# Reading a nanobody interface on uridine kinase

An aspartate in a surface loop, flanked by helices and strands, marked the site where a nanobody was modelled against uridine kinase from Flavobacteriales. Every structure and binding change described here is a computational prediction, and none was observed in an experiment.

Target sequence: MEIKTKIIGISGASASGKTSASKKVINSLNQENTLLISQDCYYKNYNHLSFEQRNHQNFDHPDSLDLRLLETHIKSLQTGIAVDQPIYDFSSHLRQNKTNKIFPKKIIIIEGTLIFSQNFLRQLFDMTIYVDLNQKECLERRIIRDFHERGRSKESILDQYQKTVKPMFEKFVLPGKLYADLIIPGIDNDKEITKIIEYLQEI

Starting nanobody: QVQLVESGGGLVQAEGSLRLSCLVSGDTSNARTLGWYRQAPGKQREFVARIFSFGAIDYADSVRGRFTISKDNSKKTLYLQMGSLQPEDTAVYYCRLITTDLYWGQGTQVTVSS

Structure prediction before any mutation:
């Protein structure tokens, strides 16, 4: 019996709990058989631009991401071929010269806000999960995260939210909920996570 | 292109049974998940049951133990066997297929009288 690699997509708004949910799923599975790939590694490398020019990019638009490279890497991993995953520095908005070599696994979890926005990515998933949290709570959690973890002022976070994050969410992220096999809450989701683990262990 | 056609709806008394069918036609090479949803008047469409491509089955809590989802690949048909029906099960029932895109049937009316 041939064991086929399963590709699981986990999406949702920024700060919706999608990364936490992804980690809960992978930590409950055999680590030798599972791989987590973050969309955030695949931002385009604008190393020909100044920092100011890079800082003004719309990072919430699909065009800011090298989603074709992500597609290529997923397909290579599905066929047993290791890939060199980019390492992205959010403080400088640049890819590092160093990459992270990642290897094929039986279960690959792809997490990101925009992974359901593109048809060519959606066709790769065996299961799609949308992590749902109301936008007020997402904004509150984003303020805390970006202030403490990314060194951004609250005023800058709110300005970016209104100008780019919210409009891009409505246009590109929210429709992904319609394509999802499962919709789970961003918090208090242990019951839903347990069911997901059971589905994956039946493979 | 893919087409989904539901049948088997109707009027049934409370505690009765009904079997819905959904015929799937067209290109299903990328089929991932088949399922049943329902929409009562004035309410949002809600999940009932689904079968993932890898064989796992999931039910809404409100129907677990009363409804059974199944499929017959040779007939390209998805089924929903509904037992112990209650008036709150009254809705239009929709077949849903997820591939790279999302497909819905036109729906079949189920009415459970008290």
């Amino acid at each position: 019996m041939e064991i086929k690699t399963k590709i699981i997509g986990i999406s949702g708004a920024s700060a919706s709990g999608k990364t936490s949910a992804s980690k809960k799923v992978i930590n409950s599975l055999n680590q030798e058989n599972t791989l987590l790939i973050s969309q955030d590694c695949y931002y385009k490398n604008y190393n020909h631009l100044s920092f100011e020019q890079r800082n003004h990019q719309n990072f919430d638009h699909p065009d800011s991401l090298d989603l074709r490279l992500l597609e290529t890497h997923i397909k290579s991993l599905q066929t047993g071929i290791a890939v060199d995953q980019p390492i992205y520095d959010f403080s400088s908005h640049l890819r590092q010269n160093k990459t992270n070599k990642i290897f094929p696994k039986k279960i690959i979890i792809i997490e990101g806000t925009l992974i359901f926005s593109q048809n060519f990515l959606r066709q790769l998933f065996d299961m799609t999960i949308y992590v749902d949290l109301n936008q007020k709570e997402c904004l509150e959690r984003r303020i805390i995260r970006d202030f403490h973890e990314r060194g951004r002022s609250k005023e800058s976070i709110l300005d970016q939210y209104q100008k780019t994050v919210k409009p891009m969410f409505e246009k590109f992220v929210l429709p992904g909920k319609l394509y999802a096999d499962l919709i789970i809450p961003g918090i208090d989701n242990d019951k839903e996570i347990t069911k997901i683990i059971e589905y994956l262990q039946e493979i | 292109q893919v087409q989904l056609v539901e049948s088997g709806g109707g009027l049934v008394q409370a505690e009765g049974s009904l079997r819905l069918s959904c015929l799937v036609s067209g290109d299903t090479s990328n089929a991932r998940t088949l399922g049943w949803y329902r929409q009562a008047p004035g309410k949002q469409r809600e999940f009932v049951a689904r079968i993932f491509s890898f064989g796992a089955i999931d039910y809404a809590d409100s129907v677990r133990g009363r409804f059974t989802i199944s499929k017959d690949n040779s007939k390209k048909t998805l089924y929903l066997q509904m037992g112990s029906l209650q008036p709150e099960d009254t809705a239009v029932y929709y077949c849903r297929l997820i591939t790279t895109d999302l497909y819905w049937g036109q729906g079949t009316q189920v009415t459970v009288s008290s």

Residues are numbered sequentially along each chain, without an antibody numbering scheme. The target's aspartate was D181, and all three of the binder's recognition loops, CDR1, CDR2 and CDR3, reached it. A script chose the substitutions, and each candidate was built from and compared with the parent sequence, meaning the best design up to that point.

## 1. A56→V

The binder's A56, in CDR2, rested against Y199 on a target helix. The binder bearing A56→V was predicted to outperform the parent sequence, and the substitution was kept.

Valine stayed against Y199 and also reached the target's E202, while the binder's L102 slipped off Y179. The added methyl groups probably covered more of the helix surface.

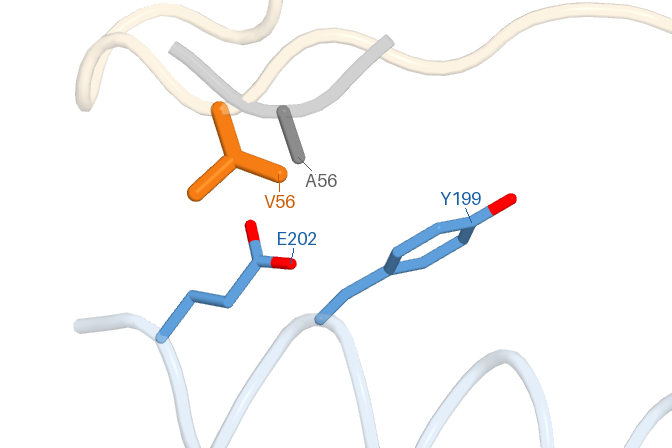
A56→V beside the target's Y199 and E202, with the old side chain gray, the new one orange and target residues blue. The close-ups each come from a single predicted structure, whose polar contacts are dashed; the text goes by what most predictions agree on, which may be fewer bonds.

## 2. T33→S

In CDR1, T33 formed a hydrogen bond with the target's D181. The T33→S variant seemed, in the model, to bind less strongly than the parent sequence and was dropped.

Serine made no lasting contact with the target. Both residues carry a hydroxyl, but threonine's extra methyl may have helped keep it aimed at the aspartate.

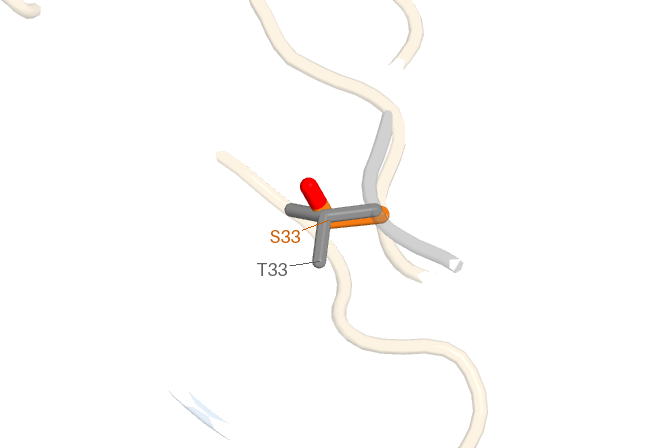
T33→S, with the old binder laid onto the new pose and no target residue near enough to draw.

## 3. I57→L

The binder's I57, in CDR2, had no persistent contact with the target. I read I57→L as a non-event for predicted binding, and the parent sequence stood.

Leucine also stayed clear of the target, as might be expected when one isomer replaces another. A salt bridge from the binder's D101 to the target's R122, present at the start but since lapsed, reappeared without evident benefit.

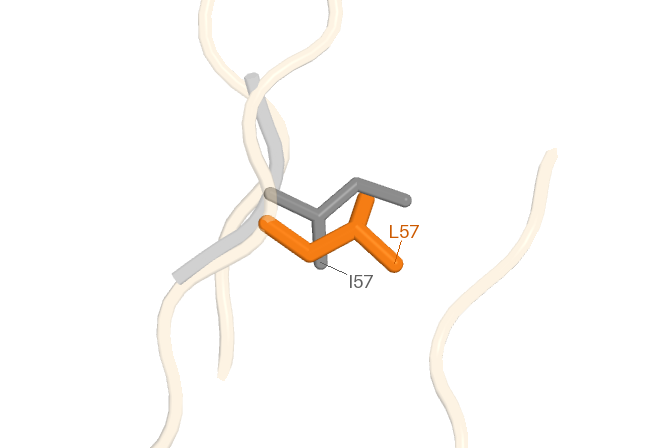
I57→L, with no target residue close enough to be shown.

## 4. T33→Y

This candidate put an aromatic ring in place of T33, the CDR1 hydrogen-bond partner of the target's D181. The binder bearing T33→Y was computed to underperform the parent sequence and was set aside.

Tyrosine both hydrogen-bonded to D181 and lay against it, but the nanobody adopted a different pose. The ring may have been too large for the original arrangement, so keeping the bond was not enough.

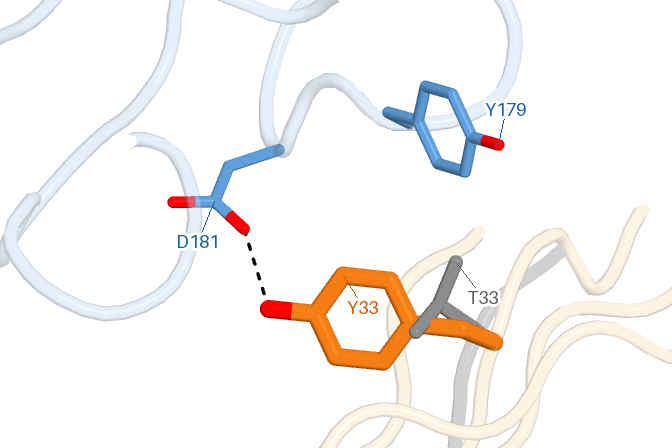
T33→Y near the target's Y179 and D181, with the old binder laid onto the new pose.

## 5. R50→E

R50, in CDR2, donated a hydrogen bond to the backbone of the target's D181. The R50→E variant was predicted to bind far less strongly than the parent sequence and was discarded.

The model could not place this variant reliably, leaving no new contacts to interpret. Glutamate cannot normally donate that bond, and it would bring negative charge near an aspartate, either of which could account for the loss.

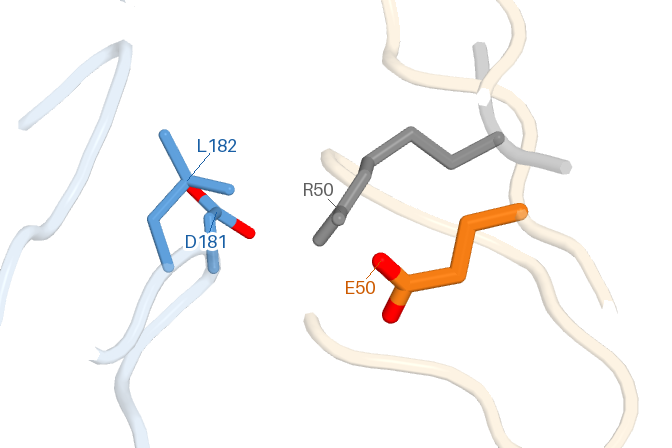
R50→E alongside the target's D181 and L182.

## 6. L102→V

The binder's L102, in CDR3, only grazed the target's L178. As I see it, L102→V was a gain for predicted binding, and it joined V56 in the parent sequence.

Valine settled against the target's Y179, and the salt bridge from the binder's D101 to R122 returned. That bridge had also appeared in candidate 3 without helping, so a better fit against Y179 seemed the likelier explanation.

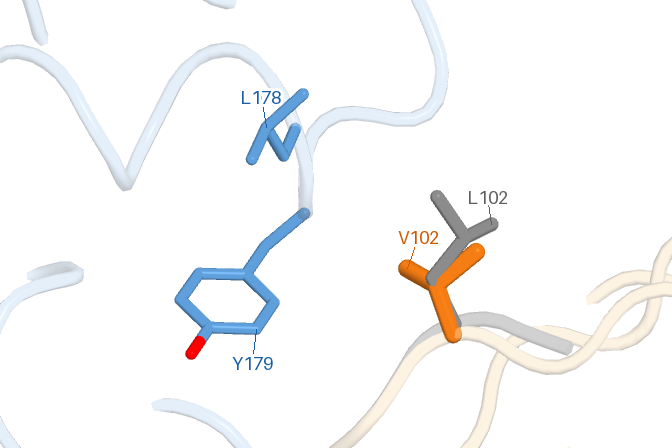
L102→V next to the target's L178 and Y179.

## 7. D58→E

D58, in CDR2, lay against the target's Y199 and hydrogen-bonded to it. The binder bearing D58→E fell short of the parent sequence in the prediction, so aspartate stayed.

Glutamate kept both interactions, and the contacts therefore did not explain the result. One possibility is that a longer, more flexible side chain gave up more freedom to make the same bond.

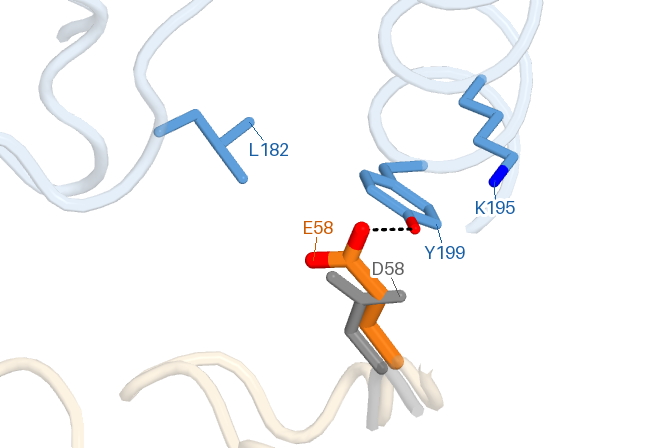
D58→E with the target's L182, K195 and Y199.

## 8. T100→G

In CDR3, T100 leaned on the target's N119 and Q123, while its backbone hydrogen-bonded to R122. The T100→G variant appeared in the model to bind more strongly than the parent sequence, and glycine was carried forward.

The glycine backbone bonded to both N119 and R122. The binder's D101 also gained a hydrogen bond to N119, and its R32 gained one to the backbone of R122. Glycine permits backbone angles that threonine resists, which may have let the loop sit better against this helix.

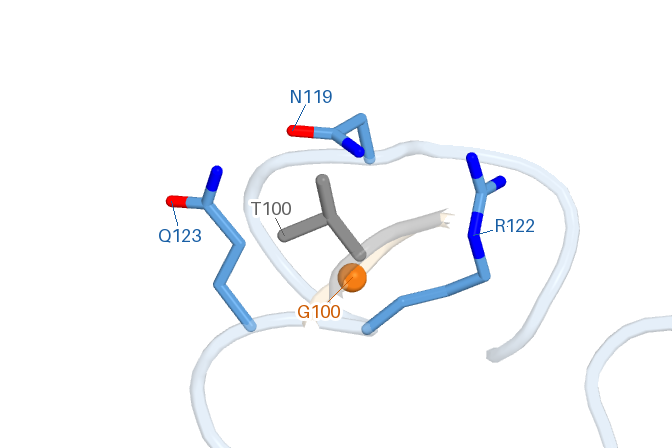
T100→G beside the target's N119, R122 and Q123.

## 9. R32→D/G100→F/V102→Y

The binder's R32, in CDR1, formed a salt bridge with the target's D181, lay against D126, and hydrogen-bonded to T128 and to the backbones of R122, F125 and Y179. In CDR3, the G100 backbone bonded to N119 and R122, and V102 rested on Y179. I took R32→D/G100→F/V102→Y as a large loss for predicted binding, and none of the three was kept.

No dependable pose emerged. Reversing the charge at position 32, between two target aspartates, was a plausible cause, but the new rings could also have crowded CDR3. Because the substitutions came together, none could be blamed individually.

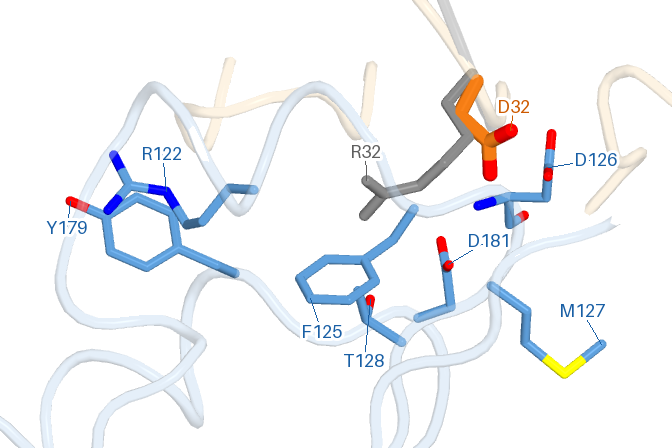
R32→D, with the variant laid onto the earlier design's pose, among the target's R122, F125, D126, M127, T128, Y179 and D181.

## 10. G100→L

The binder's G100 met the target's N119 and R122 through backbone hydrogen bonds. The binder bearing G100→L was predicted to do worse than the parent sequence and was not retained.

Leucine kept the bond to R122 and touched Q123, but lost the bond to N119. The links that R32 and D101 had gained with glycine also disappeared. A branched, nonpolar side chain may have suited this polar patch poorly.

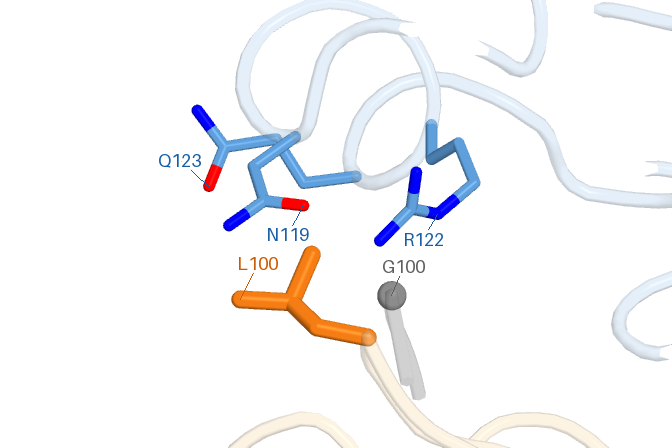
G100→L against the target's N119, R122 and Q123.

## 11. G100→E

Here an acidic side chain replaced G100, whose backbone bonded to the target's N119 and R122. The G100→E variant was computed to bind about as strongly as the parent sequence, so glycine remained.

Glutamate lay along N119, R122 and Q123 and kept the backbone bond to R122, although neither it nor the binder's D101 now bonded to N119. Its polar character, near a positive arginine, may have offset those losses. Size alone evidently did not govern this position.

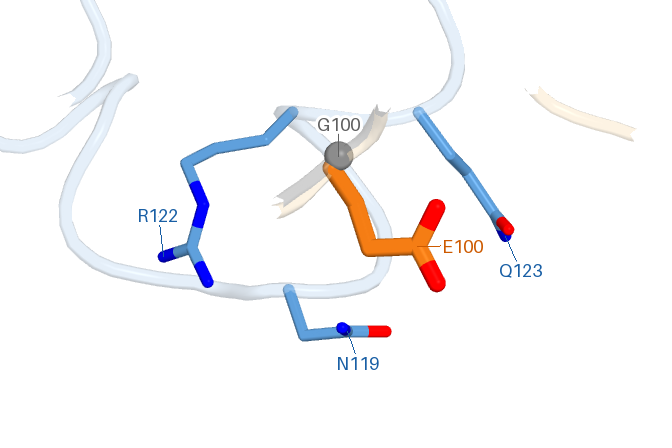
G100→E with the target's N119, R122 and Q123.

## 12. R96→T

R96, in CDR3, hydrogen-bonded to the backbones of the target's L178 and A180. To my eye, R96→T left predicted binding essentially where it was, and the parent sequence was unchanged.

Threonine made no regular contact with the target. The binder's G100 also lost its bond to N119, while R32 moved against T128. The arginine's bonds may have added little net benefit, since forming a hydrogen bond usually means giving up one to water.

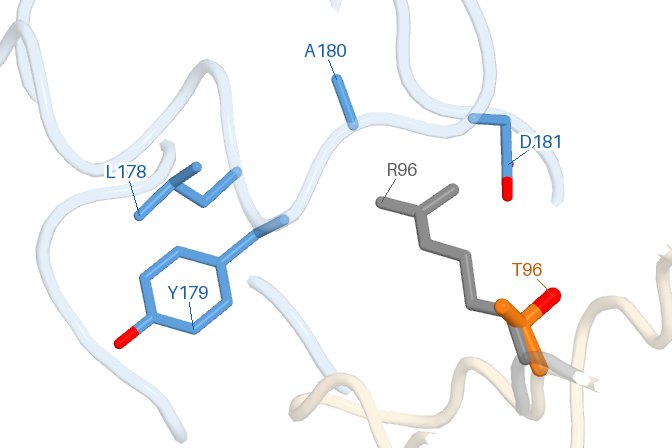
R96→T near the target's L178, Y179, A180 and D181.

## 13. S53→N/I57→L/I98→A

In CDR2, S53 brushed the target's D126 and I57 made no sustained contact, while I98 in CDR3 pressed against D181. The binder bearing S53→N/I57→L/I98→A was predicted to outperform the parent sequence by a wide margin, and all three were carried forward.

N53 hydrogen-bonded to D126, while L57 just reached Y199 and A98 only skimmed D181. The binder's R32 spread across F125, M127 and T128 but lost its bond to the R122 backbone, and its F52 left L182.

The new asparagine bond may have helped, as may the room opened beside D181. I57→L alone had made no difference in an earlier parent sequence, but the other two were never tried separately, so the credit belonged to the combination.

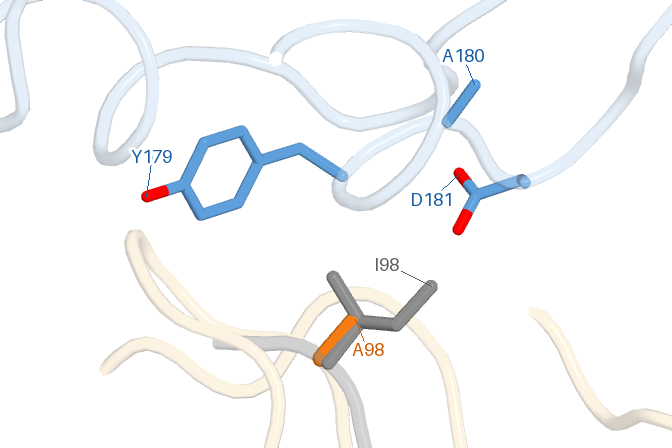
I98→A beside the target's Y179, A180 and D181.

## 14. T99→I

T99, in CDR3, made only glancing contact with the target's R122. In the model, the T99→I variant bound about as well as the parent sequence, and it was not adopted.

Isoleucine brushed R122 and Q123, while the binder's R32 lost contact with M127 and its D101 lost the bond to N119. Position 99 probably lay too far toward the edge for added hydrophobic surface to matter.

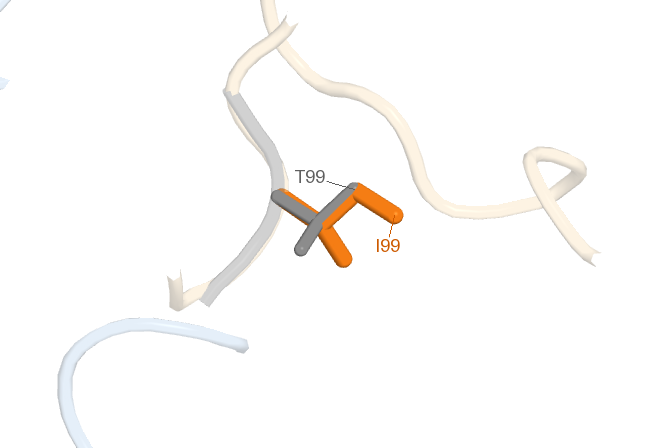
T99→I, with no target residue lying close enough to draw.

## 15. F52→L

The ring of F52, in CDR2, lay against the target's M127, D181 and Y199. I judged F52→L a loss for predicted binding, and phenylalanine stayed.

Leucine touched L182 and Y199 but reached neither M127 nor D181. The binder's R32 also drew away from F125 and M127, and its T33 no longer nestled against D181. The broad ring probably spanned this surface in a way that leucine could not.

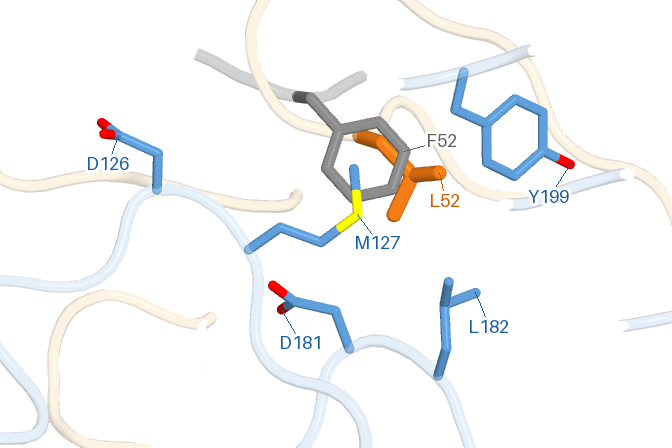
F52→L among the target's D126, M127, D181, L182 and Y199.

## 16. T33→K

In this parent sequence, the binder's T33 both hydrogen-bonded to the target's D181 and rested against it. The binder bearing T33→K was predicted to fall far below the parent sequence and was rejected.

Lysine lay against D181 and formed a salt bridge with it. However, the neighboring R32 lost its contacts with D126 and M127 and its hydrogen bond to T128, bonding instead to the target's Q123 backbone. The binder's R50 also closed in on D181. A long cation probably crowded the arginines already there, costing more than its salt bridge returned.

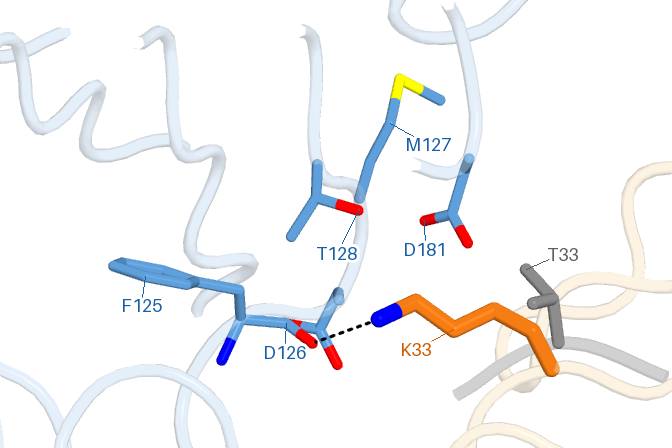
T33→K with the target's F125, D126, M127, T128 and D181.

## 17. T33→N

This candidate placed an amide at T33, which touched and hydrogen-bonded to the target's D181. The T33→N variant was expected to bind about as strongly as the parent sequence, so threonine was retained.

Asparagine preserved the hydrogen bond. The binder's R50 came against D181, and its R32 eased off F125 and M127 without evident cost. Together with serine, tyrosine and lysine, this suggested that position 33 suited a compact, neutral residue able to hold the bond.

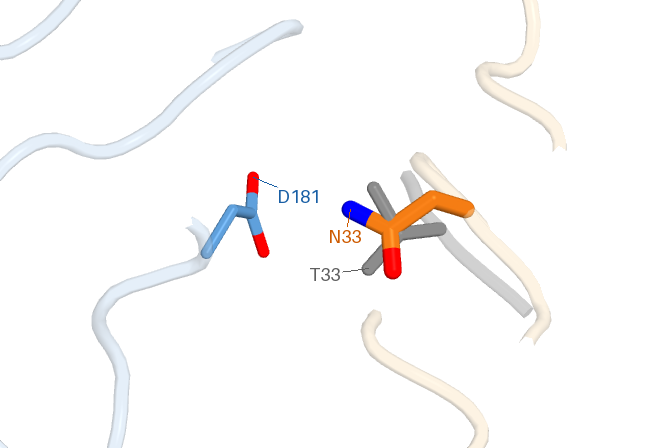
T33→N next to the target's D181.

## What this target wants from a binder

The best design overall was candidate 13, carrying S53→N/A56→V/I57→L/I98→A/T100→G/L102→V. It was predicted to bind far better than the starting nanobody, with a confidently modelled interface.

Final nanobody: QVQLVESGGGLVQAEGSLRLSCLVSGDTSNARTLGWYRQAPGKQREFVARIFNFGVLDYADSVRGRFTISKDNSKKTLYLQMGSLQPEDTAVYYCRLATGDVYWGQGTQVTVSS

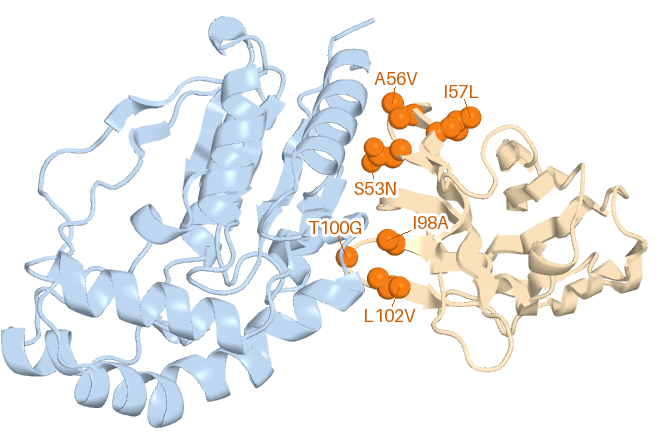
The whole final complex, with the target pale blue, the binder pale orange and the side chains that differ from the start as orange spheres.

Around the target's D181, the predictions favored arginine at binder position 50 and threonine or asparagine at 33. R32 made extensive contacts with D181 and the stretch from F125 to T128, although it was never substituted alone. Asparagine at 53, bonding to D126, and alanine at 98 were favored as part of a combination.

Along the target's Y199, the predictions favored an aromatic ring at binder position 52, valine at 56 and aspartate at 58, which also formed a salt bridge with K195 in the final model. In CDR3, they favored valine at 102 against Y179 and glycine at 100 beside N119 and R122, with glutamate there doing about as well. Positions 57, 96 and 99 tolerated the substitutions tried.

The predictions argued against glutamate at binder positions 50 and 58, leucine at 52 and 100, and serine, tyrosine or lysine at 33. Above all, they favored preserving the arrangement around D181, where even a new salt bridge could accompany a large predicted loss when neighboring contacts were disturbed.